Interviewer: How does a small helical binder cover a run of β-strands where greasy side chains lie among asparagines and charged groups? That is the problem posed by our target, a thioesterase superfamily protein from Archaeoglobales.

The target sequence is: MFHDLFGIEVLEVKDGFARVKAKVKKEFLNIHGTAHGGFIFTLADTAFGLAVNYDSPRMAINVNINFIKPAFEGDELVAEARVEGGGKRVKFCLLRVYRGDDLIAEGTAIAYGIKKV

The starting minibinder, 72 residues long, is: NAEAERQLLSLRGQGRDLQRQLANVYVEVDESPSKEMTPEQEAAANDLLRRRREVNAKMAAIQEKQYGGMLQ

Predicted complex (target, then binder):
Amino acid sequence: MFHDLFGIEVLEVKDGFARVKAKVKKEFLNIHGTAHGGFIFTLADTAFGLAVNYDSPRMAINVNINFIKPAFEGDELVAEARVEGGGKRVKFCLLRVYRGDDLIAEGTAIAYGIKKV
Amino acid sequence: NAEAERQLLSLRGQGRDLQRQLANVYVEVDESPSKEMTPEQEAAANDLLRRRREVNAKMAAIQEKQYGGMLQ
């Protein structure tokens, strides 16, 4: 599984919400020595996918992430996704990534229901 | 610093509102018989995306002053 490559652990999954965590490894650093935006994005996207695919399949059609504070090797990051709008097939999610109480990144995502199979 | 944080908070809210409006366009399309965007809906979605890029650019400029690109 893609999220297994990053050591992402699932902490909670329920309809419209998910929480996951991962540690910033040396392999996940950018050229500046801070956590790569791609790693932070992947962590948030994993939470998003779990939150919106709980009972029926959905695909992401838009994801936006804003990086707020840098994270460093050894940091444990927690990502949360929460559905805050949409309809039956369309889900609008808020995304947040934390180090302890510090907000590292936040964003929004939109998913659309797809046919099973 | 305090002013920059207030600006970033406001811009985050603006971005969130724009994306919620984009999601609502998709809901309208999904509720239609054709499930296809009209030219008016396409224009609305494109305008929202353009405005989101503008919000993102403003946020990036403020954060560049604070972190010098270390956030990515």

Designer: It must bury nonpolar surface without stranding polar groups. This binder meets the site with two helices and a C-terminal loop. Every structure and outcome here is computed, and none comes from a binding measurement. Each variant is compared with its parent, the best design so far.

Interviewer: What do R12L, Q19K and Y67E do together?

Designer: Predicted affinity is lower. In the parent, R12 on helix 1 lies against target I68 and E106, Q19 hydrogen-bonds to target N62, and loop residue Y67 rests on target P70. The variant cannot be placed reliably, so its contacts offer no explanation.

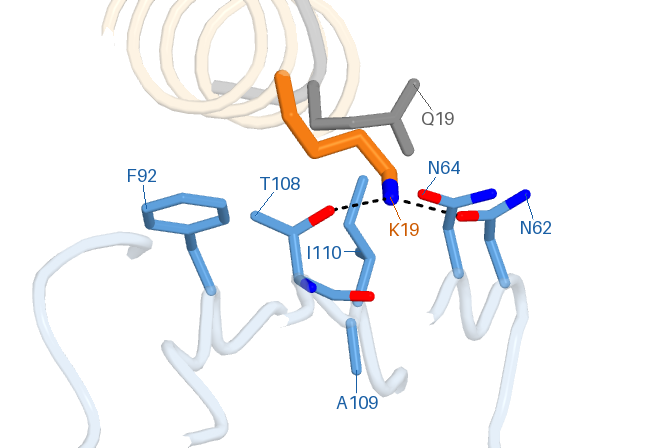
Q19K near target N62, F92 and T108, with the old side chain gray, the new one orange and target residues blue. These views use one predicted model apiece and draw its polar contacts as dashes; some don't hold up in repeat predictions, and the text doesn't count them.

Interviewer: And Q19M alone?

Designer: It is predicted to stabilize the complex and becomes the parent. Methionine gives up the hydrogen bond to target N62, keeps target T108 and reaches target F92. A flexible nonpolar chain plausibly suits that aromatic neighbor. Binder N56 also gains a hydrogen bond to target N66.

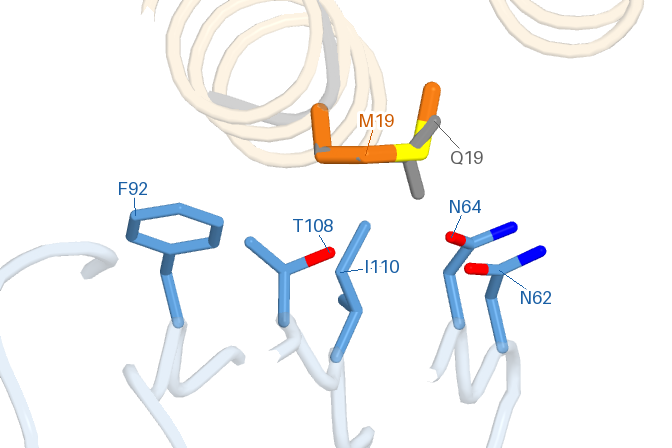
Q19M beside target N62, F92 and T108.

Interviewer: What about R12K with L49Y?

Designer: This variant is expected to be a weaker binder. Lysine still meets target E106 but loses target I68, and the N56 bond disappears. On helix 2, either residue at 49 only grazes target N62. Arginine's longer reach may matter, though the substitutions are not separated.

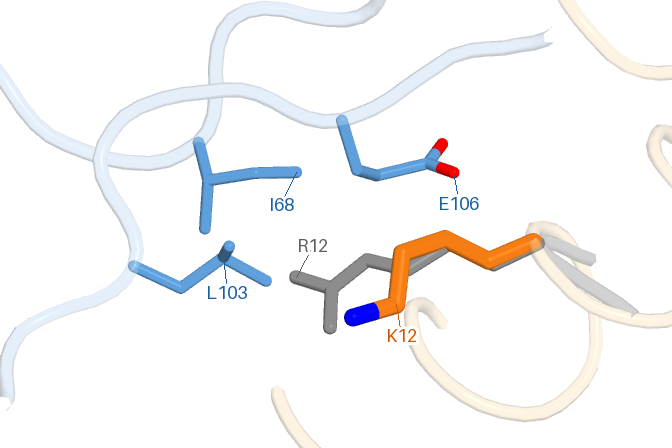
R12K with target I68 and E106.

Interviewer: How does A23S with M70L fare?

Designer: Predicted affinity is essentially unchanged, so the parent stays. Serine on helix 1 fits against target F92 and I110 as alanine does. In the loop, leucine adds contact with target H32 and retains the hydrogen bond to target T34, which uses the binder's backbone.

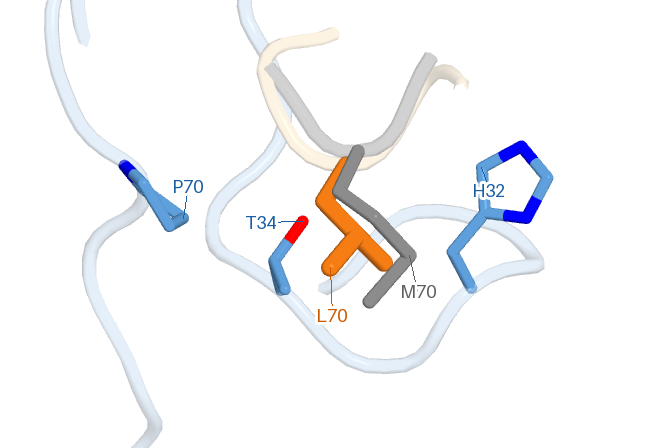
M70L near target H32 and T34.

Interviewer: Suppose the substitutions are R20P and R52K?

Designer: The pair is predicted to destabilize the complex. Proline still touches target F92 but loses arginine's hydrogen bond to the target E84 backbone, and it may distort helix 1. On helix 2, lysine loses R52's hydrogen bonds to target N64 and N66. Either could contribute.

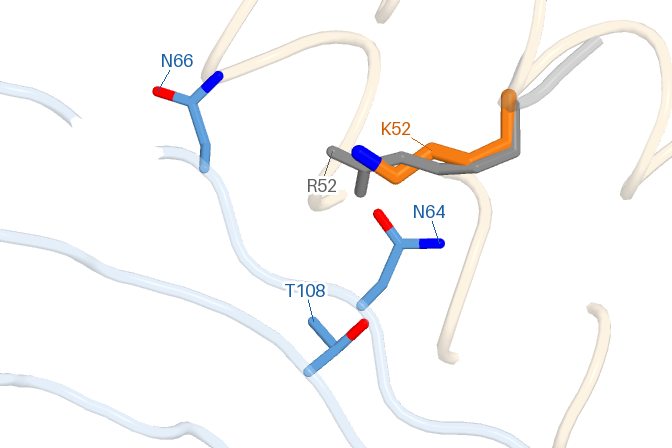
R52K beside target N64 and N66.

Interviewer: What follows from Y26N, Y67G and L71V?

Designer: Predicted affinity is lower. Y26 on helix 1 spans target I61, V90 and I110, whereas asparagine reaches only V90. Glycine leaves target P70, and valine touches target H32 in place of the stretch from F67 to P70. All three side chains shrink, so lost burial is a likely cause.

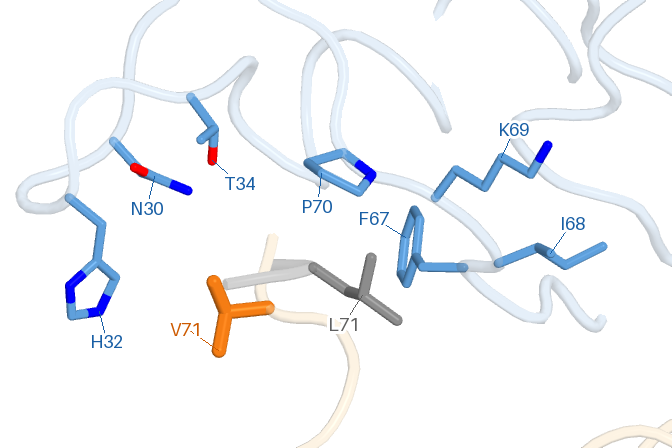
L71V with target H32 and F67 through P70.

Interviewer: And M19V with Y26F?

Designer: A weaker binder is expected. Valine keeps methionine's partners and adds target I110, while phenylalanine keeps tyrosine's, so local contacts do not explain it. Elsewhere, binder R52 and N56 lose their hydrogen bonds to target N66.

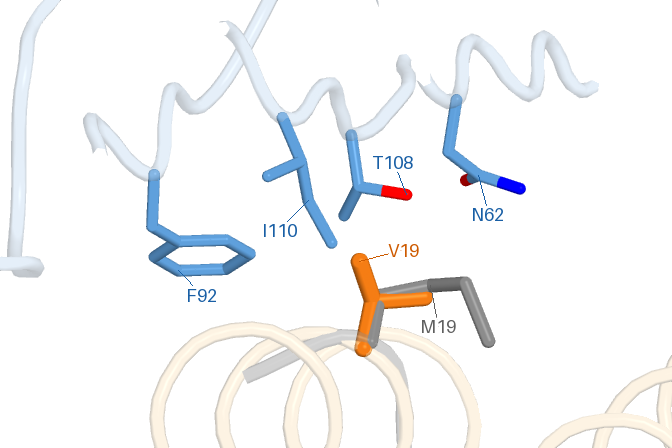
M19V among target F92, T108 and I110.

Interviewer: What does N56D do?

Designer: Predicted affinity stays about level, and the parent is retained. Aspartate on helix 2 loses the bond to target N66, and binder R52 loses its bonds to target N64 and N66. This suggests the network adds little net stability, perhaps because water can satisfy the same groups.

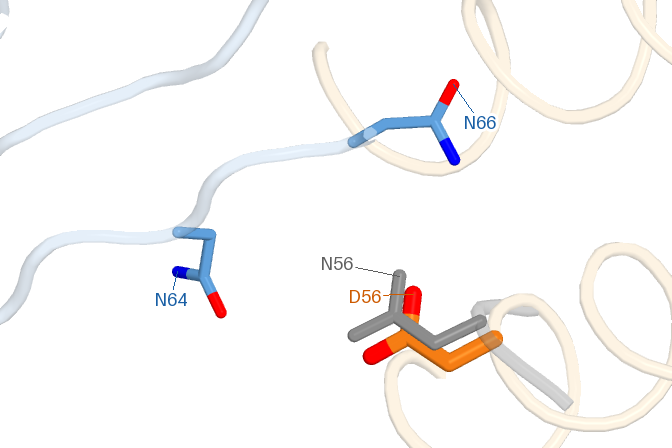
N56D near target N64 and N66.

Interviewer: How about the charge reversal R16E?

Designer: It is predicted to leave stability about the same and is not kept. Both side chains lie on target L94 and T108. Arginine forms a salt bridge with target E106, while glutamate pairs with target R96 but sits near E106's like charge. With both charges nearby, this helix 1 position seems to accept either.

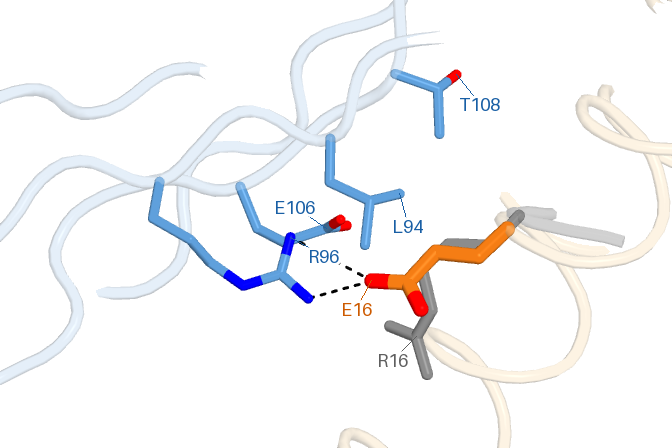
R16E with target L94, R96, E106 and T108.

Interviewer: And R16E combined with V27I and R52H?

Designer: That combination is predicted to destabilize the complex. E16 again pairs with target R96, and isoleucine on helix 1 keeps valine's contacts with target G86 and V90. Histidine touches target N64 without arginine's hydrogen bonds. Since R16E alone is neutral, the cost probably involves one or both of the others.

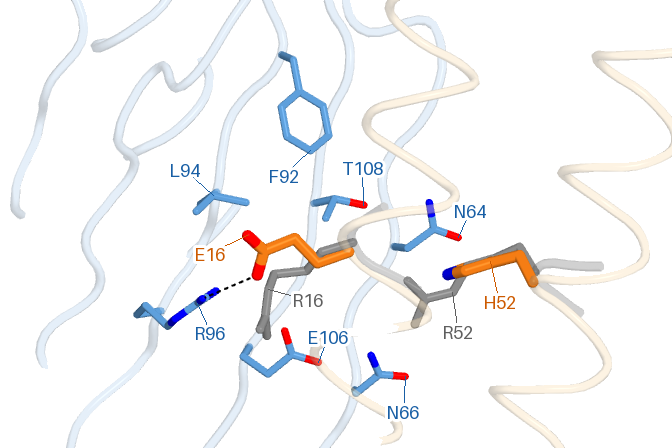
R16E and R52H near target N64, N66, R96 and E106.

Interviewer: What happens with A23F, V27D and Q72Y?

Designer: Predicted affinity is far lower. Phenylalanine extends beyond alanine's partners to target G85, G86, V90 and K91, which may mean crowding. Aspartate only brushes target G87 and V90, putting a charge where valine offers nonpolar contact. The terminal tyrosine preserves glutamine's interactions, so suspicion falls on the helix 1 substitutions.

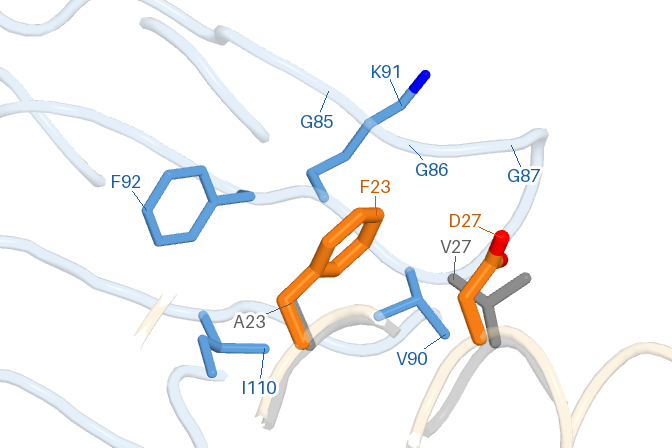
A23F and V27D against target G86, V90, F92 and I110.

Interviewer: And M19Y with R20W?

Designer: This is expected to be a much weaker binder. In the parent, both positions touch target F92. Two large rings may not fit there, but that is conjecture, because no dependable bound arrangement emerges.

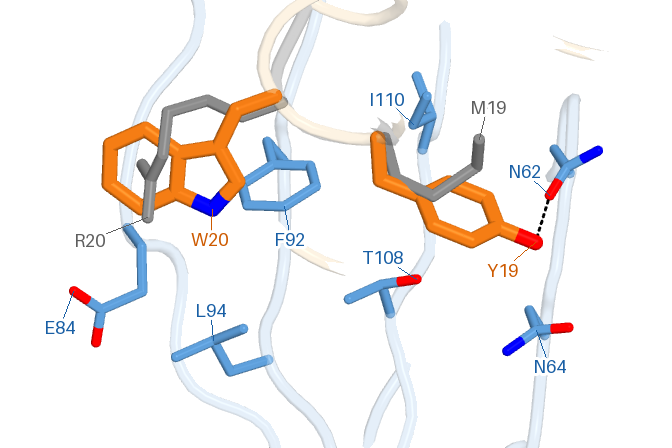
M19Y and R20W around target E84, F92 and T108.

Interviewer: What does R52M do by itself?

Designer: Predicted affinity hardly moves, and the parent stands. Methionine loses the hydrogen bonds to target N64 and N66, while binder N56 picks up one to N64, possibly compensating. Losing R52's bonds therefore need not be costly.

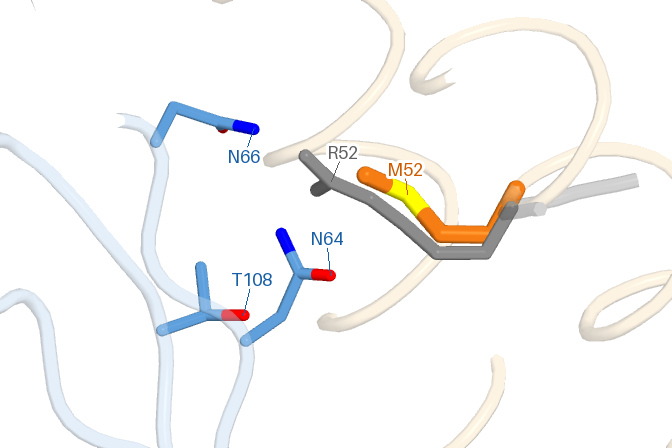
R52M beside target N64 and N66.

Interviewer: How do V27F, R52S and M70N fare?

Designer: Together they are predicted to destabilize the complex. Phenylalanine trades target V90 for G87, serine scarcely reaches target N64, and asparagine loses both the packing and the backbone bond with target T34. Binder L71 also leaves target P70, so a loosened loop may contribute.

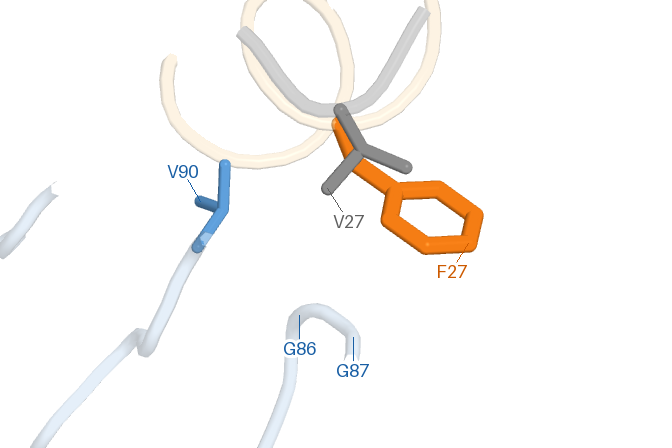
V27F near target G86, G87 and V90.

Interviewer: What about R12D?

Designer: Predicted affinity is lower. Aspartate loses target I68 and places a negative charge beside target E106. Repulsion and shorter reach are plausible causes, although hydrogen bonds also rearrange along helix 2 and the loop.

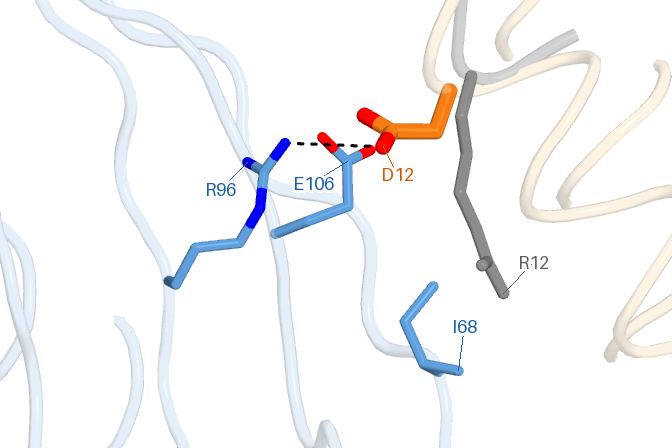
R12D with target I68, R96 and E106.

Interviewer: And M59I with Q72S?

Designer: This variant is expected to be a stronger binder and becomes the parent. Isoleucine on helix 2 touches target N66 more lightly than methionine. Serine keeps contact with target F67 and the backbone bond with target G37, but loses the bond to target N30. These contacts do not explain the gain.

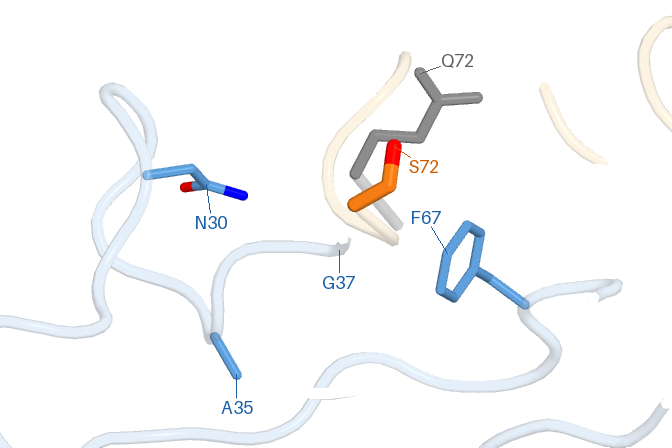
Q72S among target N30, G37 and F67.

Interviewer: What comes of L9A, E40A and G68P?

Designer: Predicted affinity is higher, and all three are kept. None of these positions contacts the target steadily, before or after. The alanines may favor the two helices, and proline may stiffen the loop. Elsewhere, binder R12 gains a salt bridge with target E106 while leaving I68, and binder M19 and I59 settle against target F92 and N66, respectively.

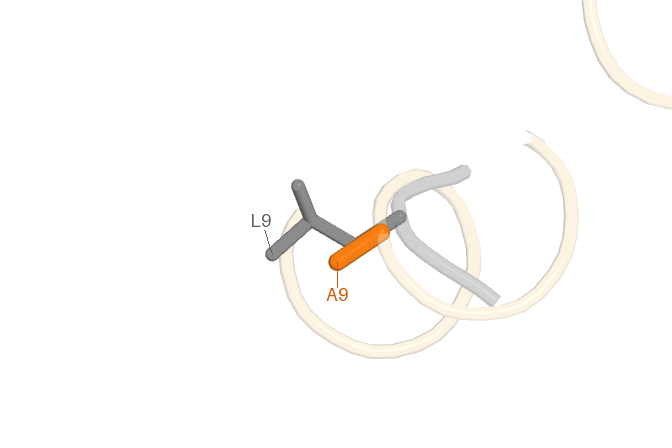
L9A, with no target residue close enough to be drawn.

Interviewer: Which design is best overall?

Designer: That one, carrying L9A, Q19M, E40A, M59I, G68P and Q72S. Its predicted affinity is far higher than the starting design's, and its interface is modelled with confidence.

Its sequence is: NAEAERQLASLRGQGRDLMRQLANVYVEVDESPSKEMTPAQEAAANDLLRRRREVNAKIAAIQEKQYPGMLS

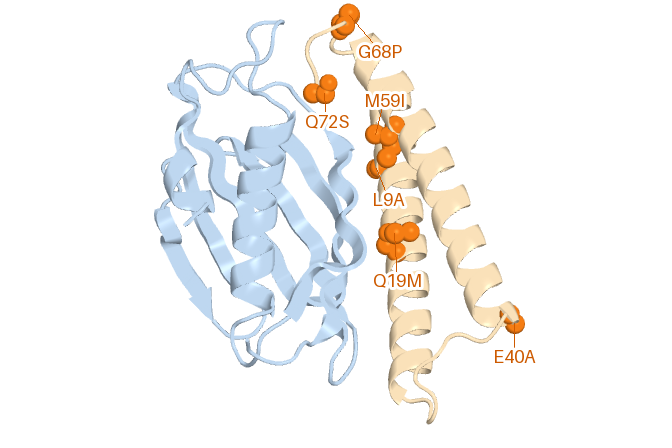
The final complex, with the target pale blue, the binder pale orange and side chains that differ from the start as orange spheres.

Interviewer: So what does this target want from a binder?

Designer: The predictions favor a nonpolar helix 1 face over target V90, F92 and I110: flexible methionine at 19, a small residue at 23, tyrosine at 26 and valine at 27. Of these, only methionine's benefit is isolated. Around that face, binder R12 pairs with target E106, R20 bonds to the target E84 backbone, and D30, never varied, pairs with target R89. In the loop, binder Y67, M70 and L71 supply bulky side chains around target P70, with leucine apparently acceptable at 70. Binder positions 16, 52 and 56 each tolerate a change of charge.

The predictions disfavor aspartate at 12. With less certainty, since these substitutions come in groups, they also disfavor large rings at 19, 20 or 23, proline within helix 1, a negative charge at 27, and smaller side chains at 26, 67 and 71.